# Side-chain changes in a minibinder against peptide deformylase

The target was peptide deformylase from Chloroflexus aurantiacus: MAIRRILRIDDAEDRKILKMQCRPVKLPDRNLKQLVADMFETMRAAHGVGLAAPQIGIPIQLCIIEIPAEYEERADGSVVEVAPAEPYVLINPRIVKMSGEEVMRDEGCLSLPGWYGMVPRQTWVTVEFQDLNGKHHRLRRAGDLLGWAIQHEVDHLNGILFTERIRDLSTLRDITKERDAQPVDQAP

The starting binder had 66 residues: MKLSPGNNKRIRELAIMYYLMKGIPKERVLEHVARLDPDLTPEEIEELYERQKRIYRAIYEARRRR

Predicted starting complex, target first:
Amino acid sequence: MAIRRILRIDDAEDRKILKMQCRPVKLPDRNLKQLVADMFETMRAAHGVGLAAPQIGIPIQLCIIEIPAEYEERADGSVVEVAPAEPYVLINPRIVKMSGEEVMRDEGCLSLPGWYGMVPRQTWVTVEFQDLNGKHHRLRRAGDLLGWAIQHEVDHLNGILFTERIRDLSTLRDITKERDAQPVDQAP
Amino acid sequence: MKLSPGNNKRIRELAIMYYLMKGIPKERVLEHVARLDPDLTPEEIEELYERQKRIYRAIYEARRRR
Repeated sequence: MAIRRILRIDDAEDRKILKMQCRPVKLPDRNLKQLVADMFETMRAAHGVGLAAPQIGIPIQLCIIEIPAEYEERADGSVVEVAPAEPYVLINPRIVKMSGEEVMRDEGCLSLPGWYGMVPRQTWVTVEFQDLNGKHHRLRRAGDLLGWAIQHEVDHLNGILFTERIRDLSTLRDITKERDAQPVDQAP
Repeated sequence: MKLSPGNNKRIRELAIMYYLMKGIPKERVLEHVARLDPDLTPEEIEELYERQKRIYRAIYEARRRR
């Protein structure tokens, strides 16, 4: 597995690729399993919950999402995992139904590190897609983080950047200007 | 996609954990959460931050021991 470079919205050459209408994936594809593995490694290293193939320079209809594991702190101070991480691989995804109701999401993108802005998103979506084996799936009324991530990642596959959906540009802020990261071990 | 606080409880908790991973200073995290969740008191925000910090440290130490 390998870490891939994440393309930047504020770089002129990277933006050309990020703005492309991605082409469909033809299945089966013997190289796709390794690409997906690289995408998960890349996304996890960047502390994201979703990544689209154009963000690593490959303008195809492929994105991944990982809903993080859930943890609880017990009364004795111990921490336990109460729900596992849920990875998703969406190939040739198509949103086929939407709630029609919007919620404002404070959204960030791995291609614009440190910046967040308020984006209107549907409260749920229904998406059809294929898995790595070419099998067809339908996620009905995906809401919350999953539905939010699906809308963000599918936009990437259509060359739509989250900054283009911001209604009030004054909400676009860099909250991580001191983001020369300090290792977690430096925190008390 | 990256997480941000101010959506629901689960997303807020995860976003704070990711800010901790990136080494963002505590005061910047508290300010951002306060902006997005104006109904939370400063005391509630600090309690949430410290809880997520304890959870993150526990997970990190467990992974180091593998």

The site included a largely hydrophobic patch (target V49, P68, L145 and W148), which met the binder's N-terminus and first helix. The binder's second helix lay by target D106, R173 and I175, and its third by the strands bearing Y71, E73 and V79. All structures and binding outcomes here were computed, and none came from an assay.

## R to K at position 57

Computed binding stayed about level. Neither side chain, on the binder's third helix, kept steady contact with the target, and the charge was conserved. The starting sequence remained the working design.

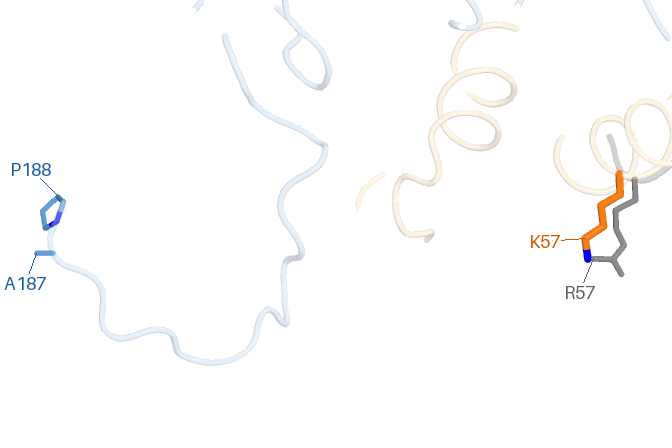
R to K at position 57 near target A187 and P188, with the old side chain gray, the new one orange and target residues blue. Here and below, any dashes link polar atoms that lie close in one sampled model; only those that persist from model to model count as bonds in the text.

## R to A at position 28 and R to L at position 51

This design ranked about the same and was not adopted. Binder R28 had hydrogen-bonded to the backbone of target D174 and I175, whereas alanine only grazed I175. L51 settled against target E73, which arginine had merely brushed. Either both changes mattered little or they cancelled out.

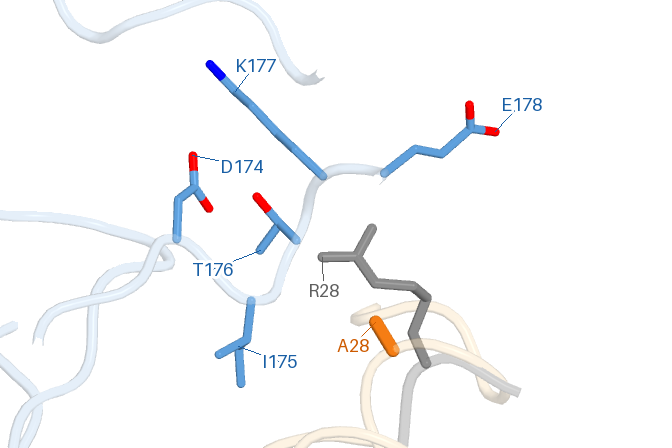
R to A at position 28, beside target D174, I175 and T176.

## Y to V at position 19 and I to M at position 55

The pair was predicted to impair binding and was dropped. Binder Y19, in the first helix, had rested on target Y116 and I175, which the shorter valine no longer reached. M55 kept isoleucine's contacts with target E73 and V79 and added Y71. Losing the aromatic ring was the likelier cost, though it was not tested alone.

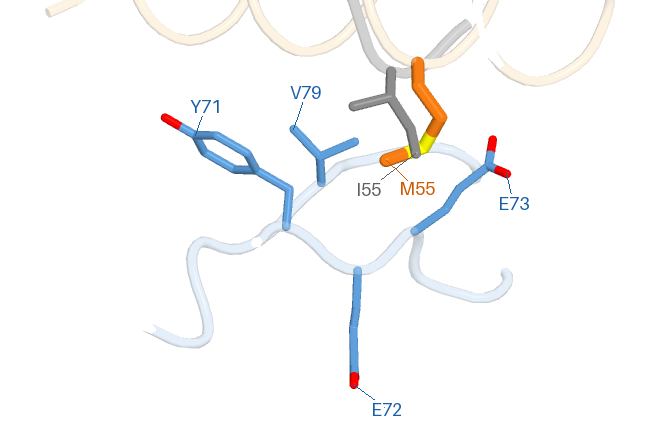
I to M at position 55, with target Y71, E73 and V79.

## R to Q at position 10 and Y to M at position 18

A weaker binder was expected, so neither change was kept. Binder R10 had formed a salt bridge with target E70 and a hydrogen bond to the P68 backbone. Neutral glutamine hydrogen-bonded to E70 but gave up both earlier interactions. M18 lay against target H47, as tyrosine had. The lost charge pairing may explain the result, although either change could have contributed.

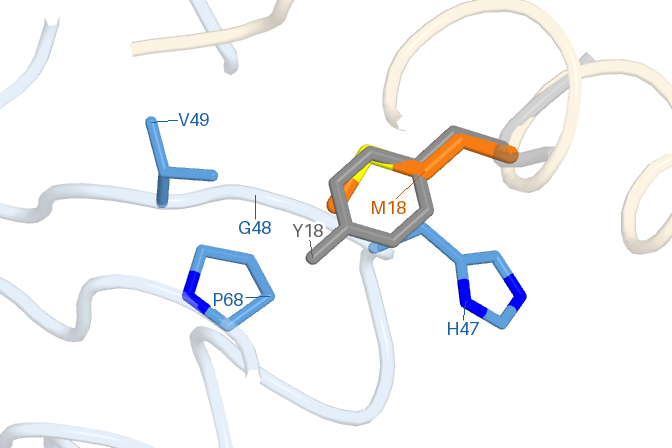
Y to M at position 18, near target H47, V49 and P68.

## L to F at position 36

Computed binding went down, and leucine stayed. In the second helix, phenylalanine extended leucine's contact with target D106 to M118 and R173. However, binder I24 lost target T176, and binder H32 lost I175. The larger ring may have displaced its neighbours.

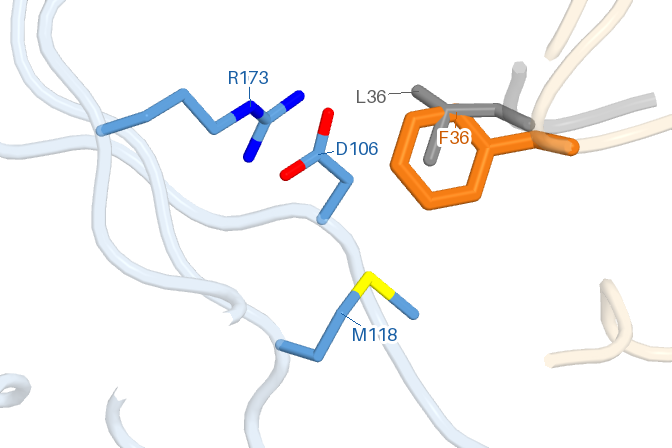
L to F at position 36, facing target D106, M118 and R173.

## R to I at position 63

The design ranked worse and was set aside. Neither residue, near the binder's C-terminus, touched the target steadily. Binder I24 lost its contact with target T176, but the local contacts offered no explanation.

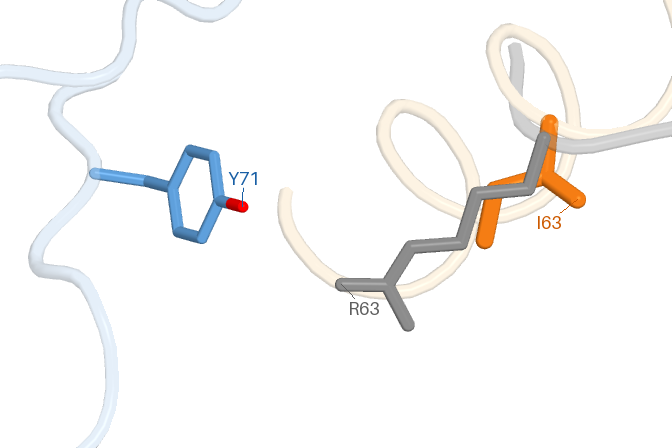
R to I at position 63, near target Y71.

## K to L at position 22 and K to I at position 53

These changes were predicted to weaken binding and were discarded. Binder K22 had lain along target H47 and donated a hydrogen bond to the A46 backbone. Leucine, with no side-chain donor, kept neither contact. Position 53 stayed clear of the target, which pointed to position 22 without isolating it.

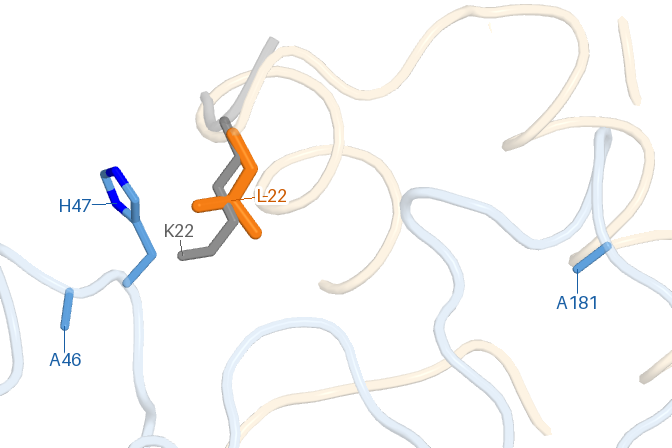
K to L at position 22, beside target A46 and H47.

## K to A at position 2

Predicted binding was essentially unchanged, and the working design kept its lysine. Alanine in the N-terminal loop lost target L110 but preserved the backbone-to-backbone hydrogen bond with G108. Such a bond needs no particular side chain, which may explain the tolerance.

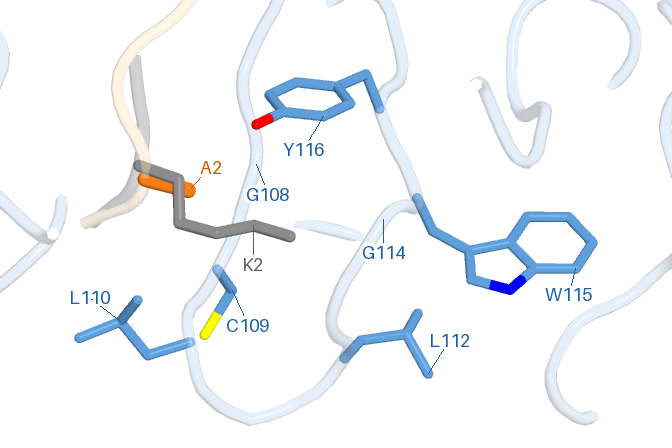
K to A at position 2, with target G108, C109, L110 and Y116.

## L to M at position 14 and I to V at position 55

Computed binding fell, and both changes were left behind. M14 kept leucine's contact with target P68 and also reached E70. V55 held on to target V79 but traded E73 for Y71. With contacts rearranged at both positions, neither could be singled out.

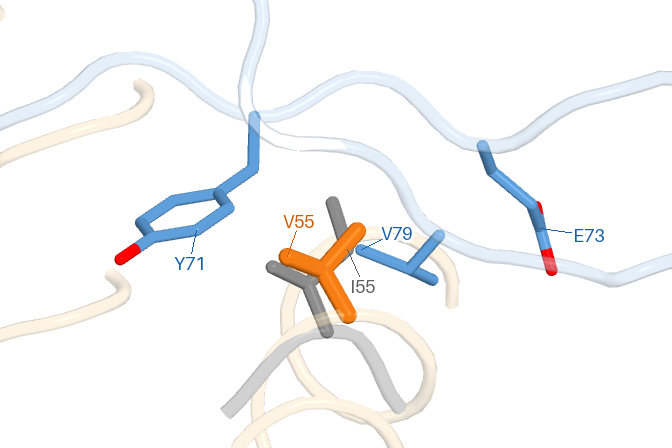
I to V at position 55, with target Y71, E73 and V79.

## R to H at position 51

This design was expected to be a weaker binder and was not retained. Histidine sat against target E73, where arginine had only skimmed Y71, E72 and E73. Losing positive charge near these glutamates might have mattered, but the earlier design carrying uncharged L51 had held level, so the cause remained unclear.

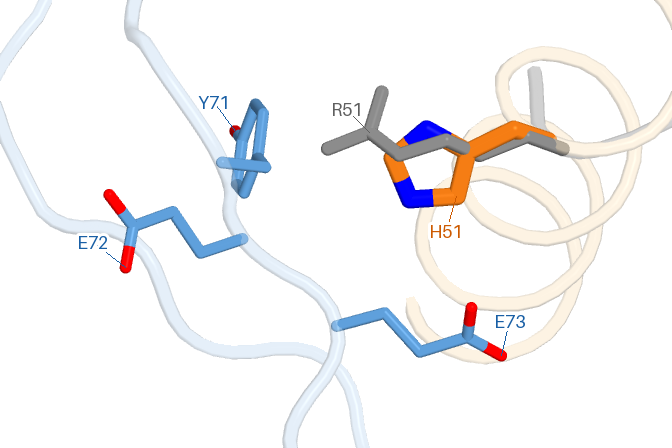
R to H at position 51, near target Y71, E72 and E73.

## L to I at position 20

The change was predicted to improve binding, and it entered the working design. Neither isomer, in the first helix, made steady target contact. Elsewhere, binder Y18 gained target P68 and binder R35 lost R173. An indirect effect on the helix was possible, but the same Y18 contact had appeared before without benefit.

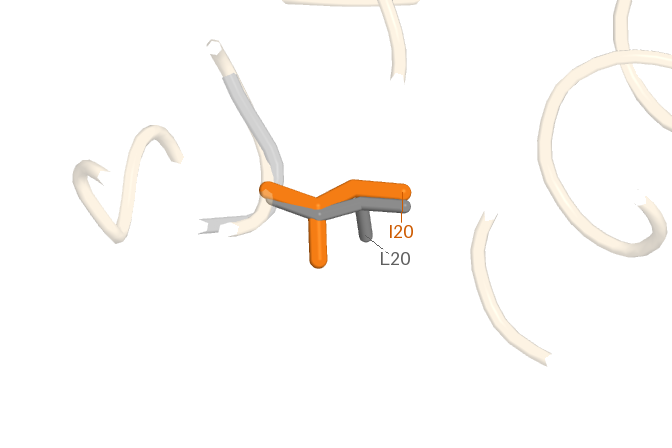
L to I at position 20, with no target residue close enough to be drawn.

## E to R at position 31

Against the new working design, this one ranked worse and was dropped. Glutamate had made no steady target contact, and arginine barely reached target Q182. Neighbouring binder H32 lost its hydrogen bond to target D106, suggesting that the charge reversal disturbed this part of the second helix.

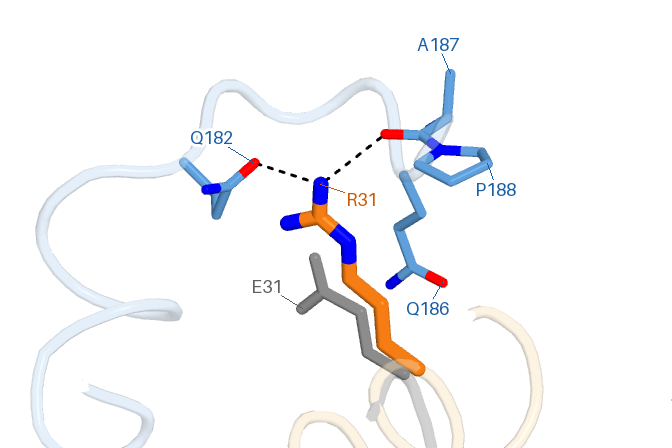
E to R at position 31, near target Q182 and Q186.

## L to V at position 14 and Y to L at position 18

Computed binding went up, and both changes joined I20 in the working design. V14 retained target P68 and added L145. L18 only brushed target H47 and V49, where tyrosine had pressed against both of them and P68.

The binder also shifted on the target. Its I11 gained D144, its Y19 hydrogen-bonded to D106, and its M1 lost V49 and G50. Smaller side chains may have let the first helix seat more favorably, though neither change was tested alone.

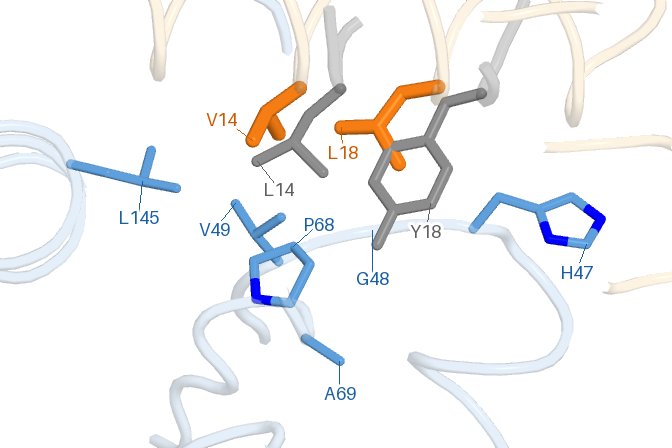
Y to L at position 18 and L to V at position 14, with target H47, V49, P68 and L145.

## V to F at position 14

Phenylalanine was predicted to impair binding, so valine stayed. The ring added target V49 to the contacts with P68 and L145, but binder R10 lost its hydrogen bond to the P68 backbone. Extra bulk may have pushed the helix off its preferred position.

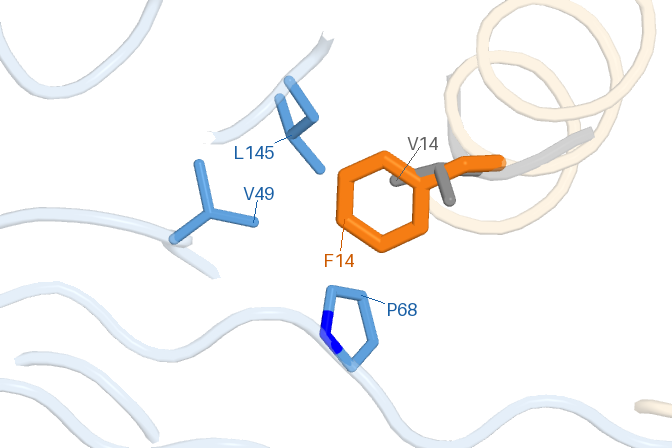
V to F at position 14, facing target V49, P68 and L145.

## H to R at position 32 and I to L at position 59

This design ranked far worse and was discarded. R32 replaced histidine's hydrogen bond to target D106 with a salt bridge, while L59 touched target Y71 much as isoleucine had. The binder moved, perhaps to accommodate the longer arginine, though position 59 could have shared responsibility. A new salt bridge did not guarantee a predicted gain.

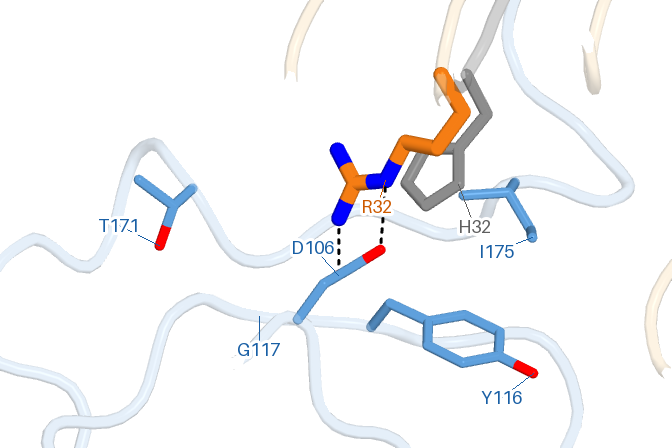
H to R at position 32, near target D106, Y116 and I175.

## R to Y at position 54

Computed binding dropped sharply, and arginine was retained. Binder R54 had formed a salt bridge with target E73. Tyrosine touched E73, G77 and V79 and hydrogen-bonded to the G77 backbone, but lacked the charge. Binder N8 also lost its hydrogen bond to target D144. The broader contact apparently could not replace the ion pair.

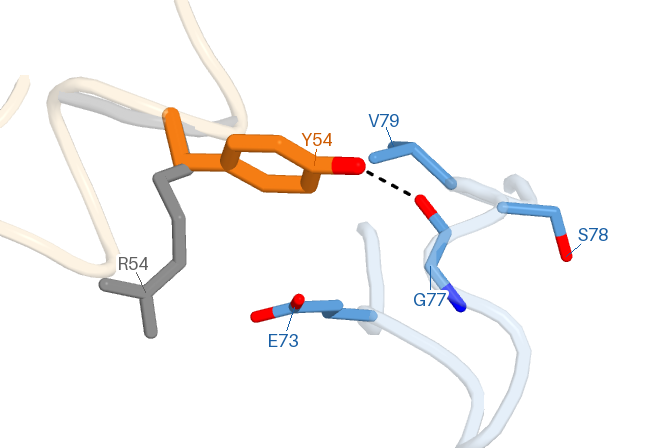
R to Y at position 54, with target E73, G77 and V79.

## The best design and what the target favored

The best design carried L to V at position 14, Y to L at position 18 and L to I at position 20: MKLSPGNNKRIREVAIMLYIMKGIPKERVLEHVARLDPDLTPEEIEELYERQKRIYRAIYEARRRR

It ranked far better than the start, and its interface was predicted with confidence.

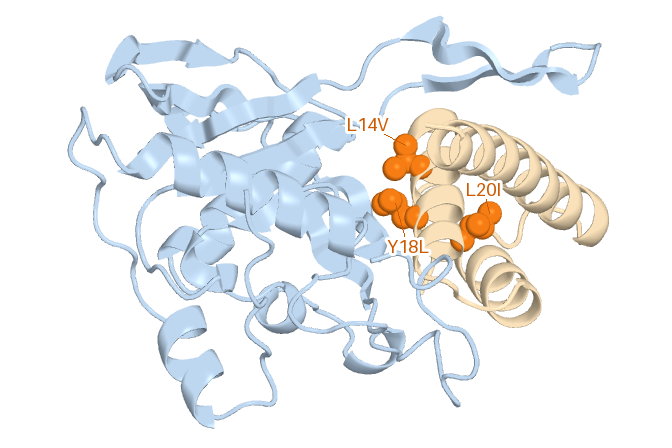
The final complex, with the target pale blue, the binder pale orange and the side chains that differ from the start as orange spheres.

The predictions favored positive charge opposite the target's glutamates, most clearly binder R54 at E73 and probably R10 at E70. On the first helix they favored compact aliphatic residues, with V14 on target P68 and L145, paired with L18, and I20 away from the interface. Binder I11, never varied, covered target L145 and W148.

Around target D106, Y116 and I175, the preferred arrangement kept hydrogen-bonding rings at binder Y19 and H32, with leucine at position 36. Binder K22 lay on target H47, and I55 and I59 supplied hydrophobic contact along the strands bearing Y71 and V79. Of these, only L36 was tested alone.

The predictions argued against phenylalanine at binder positions 14 and 36, arginine at 31, histidine at 51, isoleucine at 63 and, most strongly among single changes, tyrosine at 54. Larger side chains that touched more of the target repeatedly ranked worse, suggesting that fit and charge pairing mattered more.